The target is the extracellular endo-alpha-(1->5)-L-arabinanase C-terminal domain-containing protein from Flavobacteriaceae, or possibly one domain of it: MKKFTFVCIFLGFASQAFAQLDEKQLAGSWNYIVETEQGPMTGILNFVSTEDGLSGKVTSDDGQSWVMDALEIIENNSLNFVITPQGETFKTNLIFKGKTFTGTSGPSYAPYKVSGVKARIIK

The starting design is a 65-residue minibinder: SLEIMKKFRADFDEVMEENGLTEEDLAGADLDDEGAVLAIIYSLLKEYRPEIGEKMKAAMKAAAQ

Backbone model:
């Protein structure tokens, strides 16, 4: 009787300890590179955790910025959002692994490779 | 790409040494992913030696063409 309950509690802790992406891990600044046919696009992702939830902004090194629309954490390790640079819809999917991410951003027919790192990891 | 990372590895290593950074400071980074390593190298150069960071961007642009 009691042995079964102990096993269930132990397994529950183990499964919750892995691969959970949350707002605390995201909060702050992340450097990114987007690999395009015209060369790299670089900049910063900024995430802010508020009482209303997670919000984010993309800022390019050339001074443009976009608010992230439809921002959503998916499957404990990835992030979806949309930006609209120059009127074109860029669907973005990022997969996080520690303090780095990789993924894609761009139109669905030709997404660009994107990579990034948490800014504080380098200080 | 691998060629870009090779070209800027010496500068990366120099910046790491000059600022007392070690592989432990990269703990939690995905060092097996080329894109993640590229981002780490660029991010370090952008922060500590922005003139070299600009050279790295230029080299990436040239390689894309």
């Amino acid at each position: 009787m009691k042995k079964f309950t102990f096993v269930c509690i132990f397994l529950g802790f183990a499964s919750q300890a892995f691969a959970q992406l949350d707002e605390k891990q995201l909060a702050g600044s992340w450097n990114y590179i987007v690999e395009t046919e015209q060369g790299p696009m670089t900049g910063i992702l900024n995430f802010v955790s508020t009482e209303d939830g997670l919000s984010g902004k993309v800022t390019s090194d050339d001074g443009q910025s976009w608010v992230m629309d439809a921002l959503e954490i998916i499957e404990n390790n990835s992030l979806n959002f949309v930006i609209t640079p120059q009127g074109e819809t860029f669907k973005t999917n990022l997969i996080f692994k520690g303090k780095t991410f990789t993924g894609t951003s761009g139109p669905s027919y030709a997404p660009y490779k994107v990579s990034g790192v948490k800014a504080r990891i380098i200080k | 790409s691998l060629e870009i990372m090779k070209k800027f590895r010496a500068d990366f290593d120099e910046v790491m040494e000059e600022n007392g950074l070690t592989e432990e400071d990269l703990a939690g980074a995905d060092l097996d992913d080329e894109g993640a390593v590229l981002a780490i190298i660029y991010s370090l150069l952008k922060e500590y030696r922005p003139e070299i960071g600009e050279k790295m961007k230029a080299a990436m642009k040239a390689a894309a063409q």

The site is a set of strands and loops where the target mixes hydrophobic residues (Ile33, Val117) with polar ones (Asn31, Thr42, Thr100) and charged ones (Asp61, Lys97, Arg120). The binder lays helix 2 against the strands, with further contacts from helix 3 and the loop before helix 2. All structures and binding outcomes here are computational estimates, and none has been measured.

## Step 1: Positions 21, 29 and 43

What do L21Y and A29G in the loop, with S43E in helix 2, do for the starting design? They are predicted to be neutral. The binder's Glu43 keeps serine's hydrogen bond to target Asn31 and adds a salt bridge to Arg120, while its Tyr21 rests on target Lys123 as leucine did. Binder Lys57 lets go of target Thr42, perhaps offsetting the gain. The starting design stays.

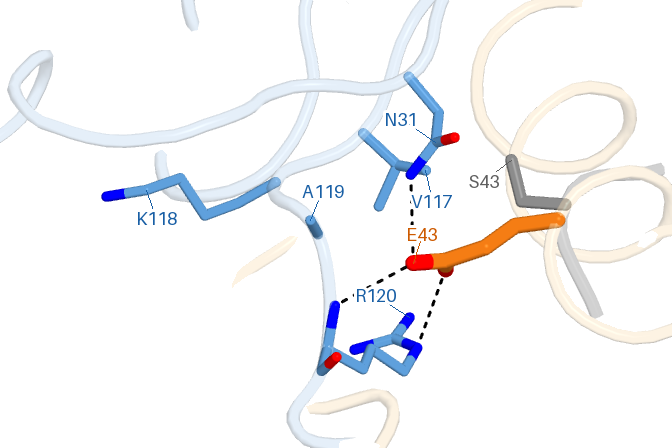
S43E beside target Asn31, Val117 and Arg120, with the old side chain gray, the new one orange and target residues blue. The close-ups each come from a single predicted structure, whose polar contacts are dashed; some don't hold up in repeat predictions, and the text doesn't count them.

## Step 2: Positions 29, 30 and 39

How does the more hydrophobic set A29Y, D30L and A39L fare? It is predicted to be deleterious and is dropped. Binder Tyr29 and Leu39 touch more of the target than the alanines did, but Leu30 cannot keep aspartate's salt bridge to target Lys97. The pose shifts and binder Leu38 and Ile40 lose packing, so the added bulk may unseat helix 2.

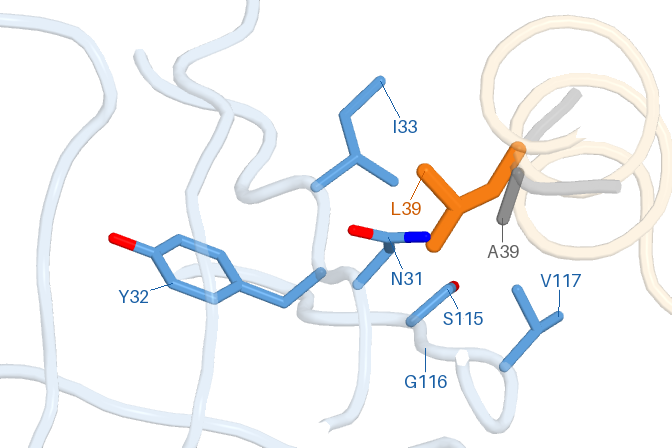
A39L among target Asn31, Tyr32, Ile33 and Val117.

## Step 3: Positions 25 and 42

What if the loop gains a tyrosine through D25Y and helix 2 loses one through Y42E? The pair is predicted to be strongly deleterious. Binder Tyr42 had covered target Ile33 and hydrogen-bonded to Thr42 and Asp61, whereas binder Asp25 only grazed the target. Losing the ring is a plausible cause, but the variant has no reliable pose to inspect.

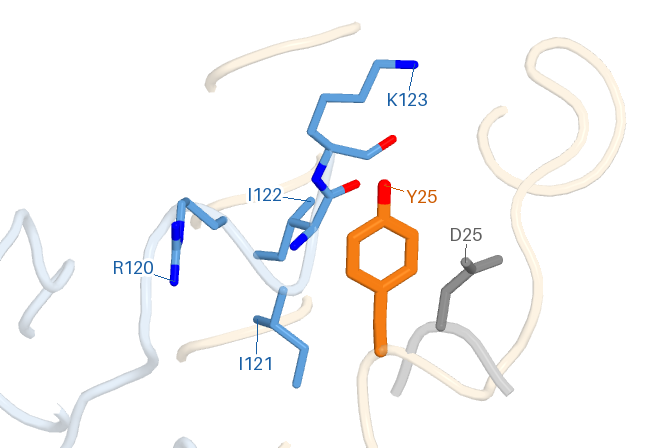
D25Y overlaid near target Arg120, Ile121 and Ile122.

## Step 4: Positions 28 and 36

What comes of two new glutamates, G28E and A36E? They are predicted to be beneficial, giving a new best design so far. Where alanine simply touched target Thr100, the binder's Glu36 hydrogen-bonds to it, reaches Thr102 and forms a salt bridge with Lys97. In a shifted pose, binder Glu28 trades glycine's backbone hydrogen bond to target Lys99 for packing against Gly98 and Lys99. Acids seem to suit this lysine-bearing patch, though neither mutation is tested alone.

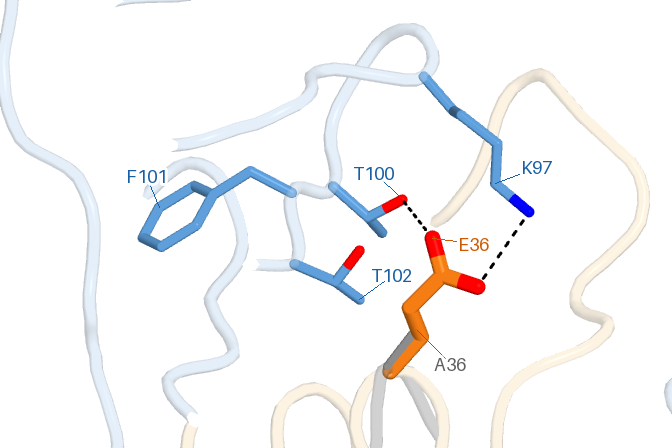
A36E with target Lys97, Thr100 and Thr102.

## Step 5: Positions 32 and 35

With both glutamates carried forward, what happens on adding D32V and G35E? The prediction is strongly deleterious. The binder's new Glu35 pairs with target Lys113 but also sits against the target's own Glu35, a like charge. Binder Val32 gives up aspartate's salt bridge to target Lys97. Either change could be costly, and neither is kept.

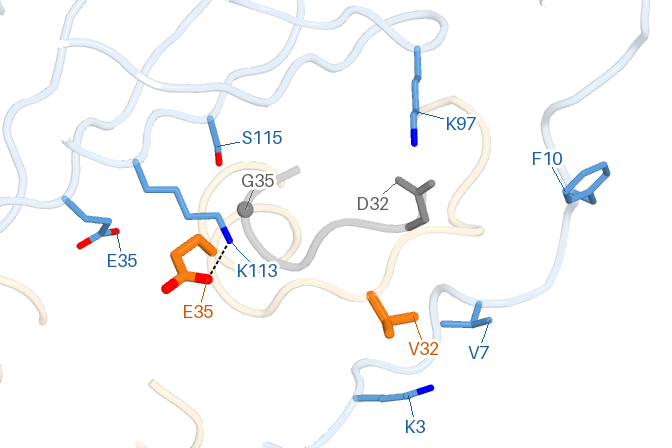
G35E and D32V with target Glu35, Lys97 and Lys113.

## Step 6: Positions 9, 29 and 57

What about the widely spaced R9M, A29L and K57Q? Together they are predicted to be highly deleterious. In helix 3, Gln57 retains lysine's hydrogen bond to target Thr42 but loses the packing there. Binder Leu29 meets target Lys99, while binder Met9 hardly reaches the target. The pose moves and the backbone of binder Asp25 loses its bonds to target Lys99 and Arg120, which may contribute.

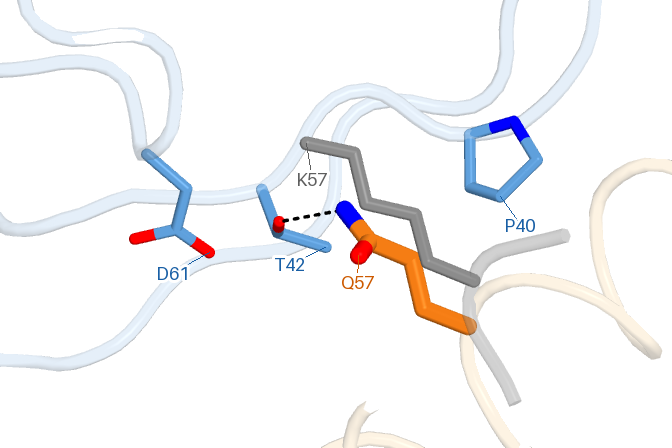
K57Q near target Pro40, Thr42 and Asp61.

## Step 7: Positions 32, 48 and 57

How does the design respond to D32S, Y48F and K57R? This set is predicted to be strongly deleterious. Binder Ser32 lacks the charge that paired with target Lys97. Binder Arg57 stays positive but only brushes target Thr42, which lysine hydrogen-bonded. Position 48 makes little contact before or after, so the other two mutations look the likelier causes.

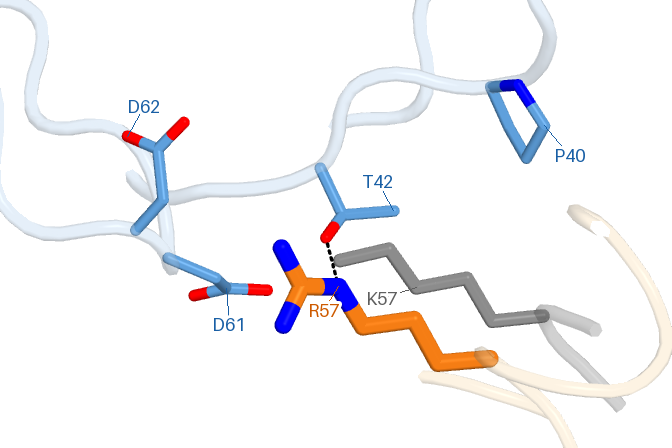
K57R near target Thr42, Asp61 and Asp62.

## Step 8: Positions 26, 31 and 38

What follows from L26F and L31P in the loop, plus L38K in helix 2? The trio is predicted to be beneficial, and all three join the best design so far. Binder Phe26 settles against target Val117, which leucine only skimmed. Binder Lys38 exchanges a hydrophobic contact with target Ile33 for a salt bridge to Glu35. The proline makes no lasting contact, though it may stiffen the loop. Their separate contributions are unknown.

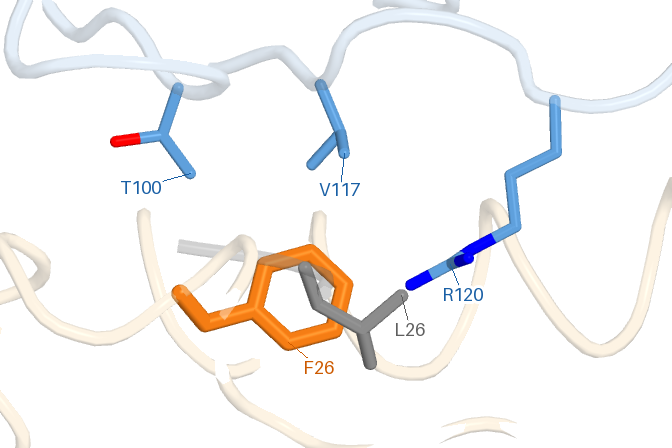
L26F beside target Thr100, Val117 and Arg120.

## Step 9: Positions 5 and 25

Where do M5I and D25Q take the design? Their predicted effect is neutral, and they are not adopted. Position 5, in helix 1, stays off the interface. Binder Gln25 loses aspartate's salt bridges to target Lys99 and Arg120 and leans on Ile121 instead, suggesting that those charge pairs are replaceable.

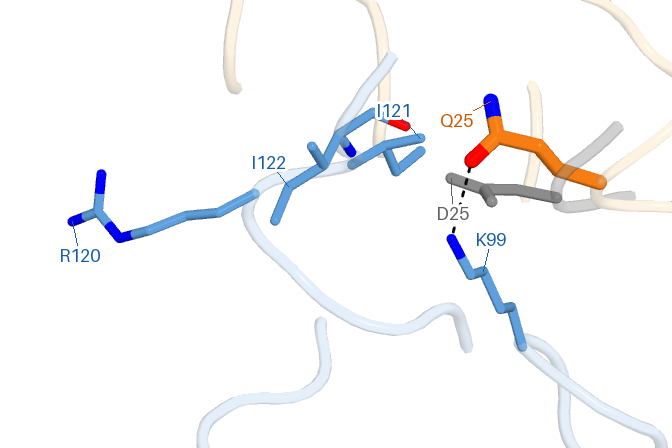
D25Q with target Lys99, Arg120 and Ile121.

## Step 10: Positions 36 and 47

What if E36Q and E47M remove two charges from helix 2? The change is predicted to be deleterious. Binder Gln36 still touches target Thr102 but loses the bonds to Lys97 and Thr100. Binder Glu47 had hydrogen-bonded to target Asn31 and the backbone of Arg120 and Ile121, whereas methionine merely rests on Ala119. Both sites appear to prefer a carboxylate.

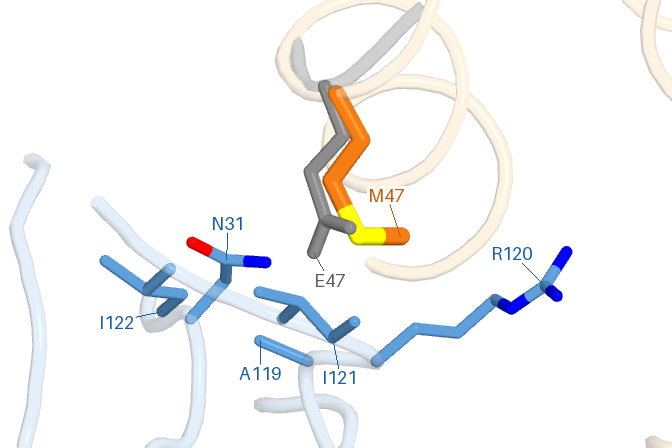
E47M with target Asn31, Ala119, Arg120 and Ile121.

## Step 11: Positions 28 and 46

How do the uncharged polar replacements E28S and K46Q fare? They are predicted to be strongly deleterious. Binder Ser28 stays against target Lys97, bonding to its backbone instead of Gly98's. Binder Gln46, however, loses lysine's salt bridge to target Asp61 and hydrogen bond to Asn31. That seems the larger loss, although the pose also shifts and binder Phe26 leaves target Val117.

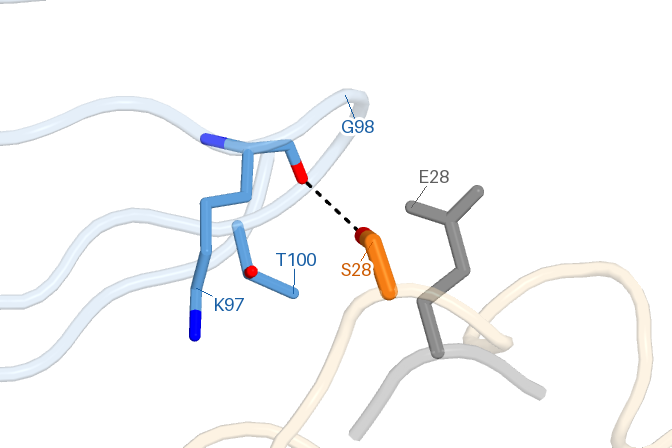
E28S beside target Lys97, Gly98 and Thr100.

## Step 12: Positions 10, 12 and 26

What is the effect of A10G and F12Y in helix 1, with F26Y in the loop? It is predicted to be beneficial, and this becomes the best design so far. Binder Tyr26 keeps the ring's contact with target Val117, adds Thr100 and hydrogen-bonds to Arg120. The new hydroxyl is an appealing explanation, but the helix 1 mutations, both off the interface, could act indirectly.

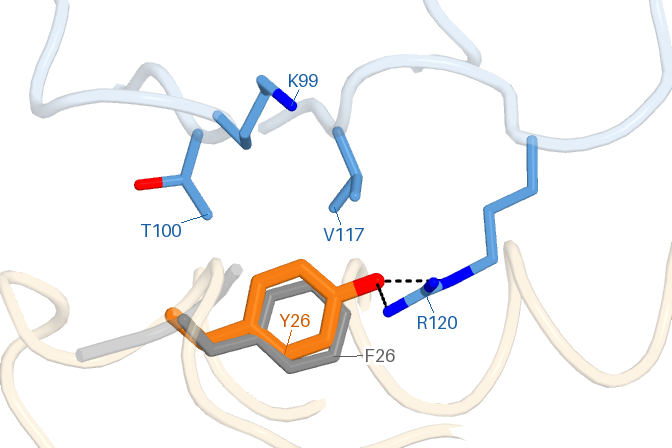
F26Y among target Thr100, Val117 and Arg120.

## Step 13: Positions 47 and 48

What happens when neighbors change together, as in E47V and Y48R? The outcome is predicted to be severely deleterious. The binder's Glu47 and Tyr48 had held the target loop around Arg120 and Ile121. Now the binder sits in a different pose, with its valine on target Pro40 and Thr42 and its arginine paired with target Asp61. These new contacts apparently cannot replace the old arrangement.

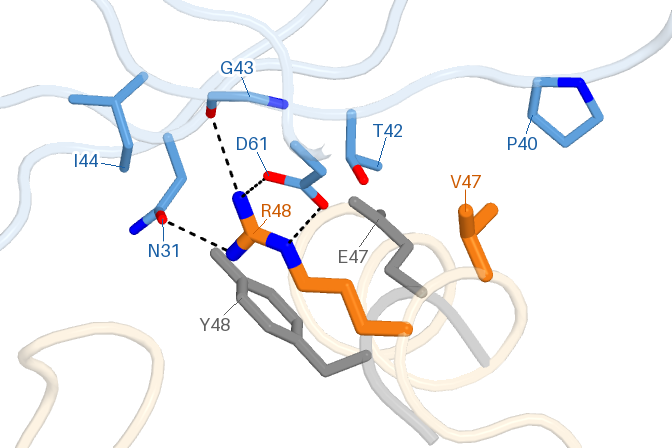
E47V and Y48R with target Asn31, Pro40, Thr42 and Asp61.

## Step 14: Positions 36, 48 and 65

What do two shorter side chains, E36D and Y48A, do alongside Q65R at the binder's tip? They are predicted to be deleterious. Binder Asp36 preserves the bonds to target Lys97 and Thr100 but lacks glutamate's packing on Thr100 and Thr102. Binder Ala48 cannot cover target Arg120 and Ile121 as tyrosine did, and the new arginine finds no stable partner. Lost packing is the likely cost.

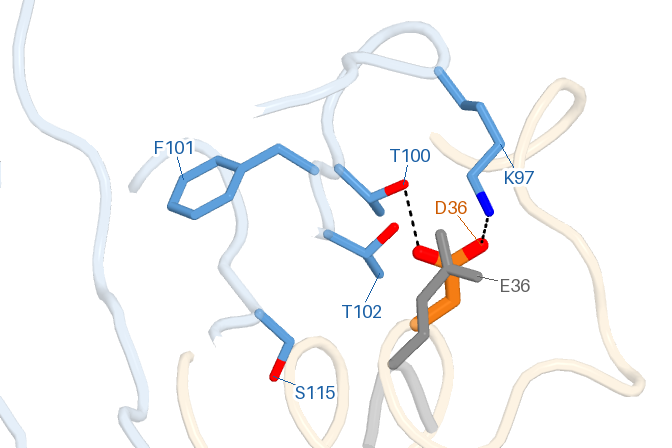
E36D with target Lys97, Thr100 and Thr102.

## Step 15: Positions 43 and 48

How does helix 2 take S43M and Y48D? This pair is predicted to be strongly deleterious. Binder Met43 reaches target Arg120 but forfeits serine's hydrogen bond to Asn31. Binder Asp48 replaces aromatic packing with a salt bridge to that same arginine, which loses its hydrogen bond to binder Tyr26. A new charge pair seems poor compensation.

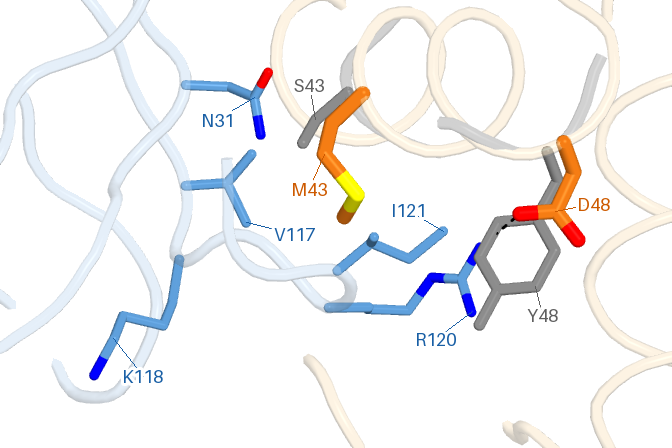
S43M and Y48D near target Asn31, Val117, Arg120 and Ile121.

## Step 16: Positions 29, 47 and 61

What about A29F, E47Q and K61E? The combination is predicted to be highly deleterious. Binder Gln47 keeps glutamate's bond to the backbone of target Arg120 but loses those to Asn31 and Ile121, perhaps because an amide swaps an acceptor oxygen for a donor. Binder Phe29 remains peripheral, and Glu61 in helix 3 gains firmer contact with target Pro40, so their contacts explain little of the decline.

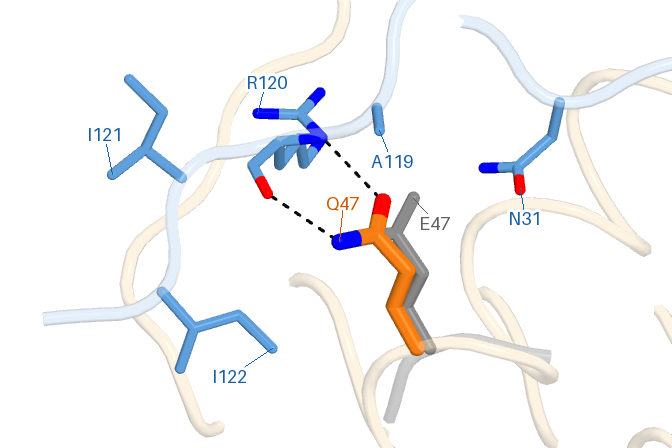
E47Q beside target Asn31, Arg120 and Ile121.

## Step 17: Positions 16, 42 and 64

What results from one mutation in each helix, M16Y, Y42N and A64F? They are predicted to be strongly deleterious, and the variant cannot be placed on the target with confidence. Binder Met16 and Ala64 had made only glancing contact, while its Tyr42 lay across target Ile33 and Thr42. As in step 3, suspicion falls on replacing that ring with a smaller polar group.

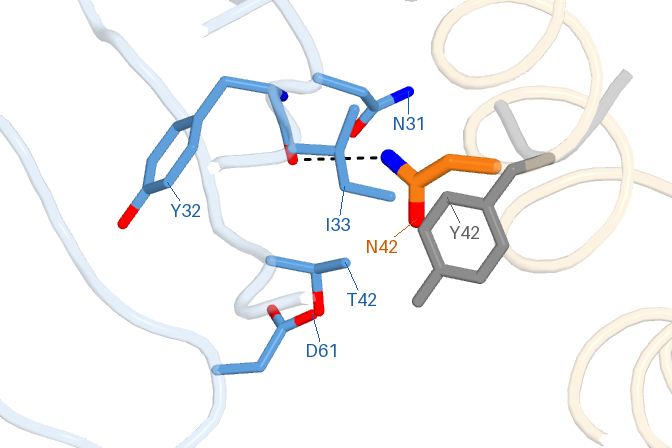
Y42N overlaid near target Ile33, Thr42 and Asp61.

## What this target wants from a binder

The best design overall comes from step 12 and carries A10G, F12Y, L26Y, G28E, L31P, A36E and L38K. Its interface is modelled with confidence, and it is predicted to bind far better than the start: SLEIMKKFRGDYDEVMEENGLTEEDYAEADPDDEGEVKAIIYSLLKEYRPEIGEKMKAAMKAAAQ

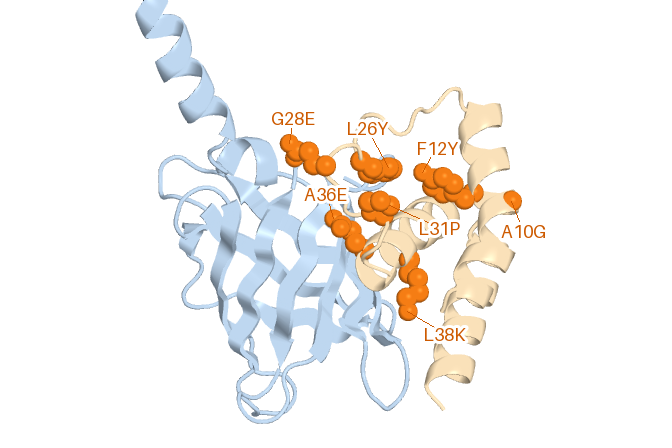
The whole final complex, with the target pale blue, the binder pale orange and side chains that differ from the start as orange spheres.

The predictions favor an interface carried by helix 2, with Ala39, Ile40 and an aromatic Tyr42 against the target's strands. Around them they favor matched charges: binder Glu36 for target Lys97, binder Lys38 for target Glu35, and binder Lys46 for target Asp61. Binder positions 43 and 47 do best with hydrogen-bonding partners for target Asn31, and the binder's Glu47 and Tyr48 hold the target loop at Arg120 and Ile121.

Outside that helix, the favored binder has Tyr26 on target Val117, a loop with acids at 28 and 32, and Lys57 on target Thr42. Its position 25 appears to tolerate glutamine.

The predictions disfavor removing the tyrosine at binder position 42 or 48, neutralizing position 32, 36, 46 or 47, shortening Glu36 or replacing Lys57. Because every step changes several residues, these preferences are inferences, best supported where different replacements point the same way.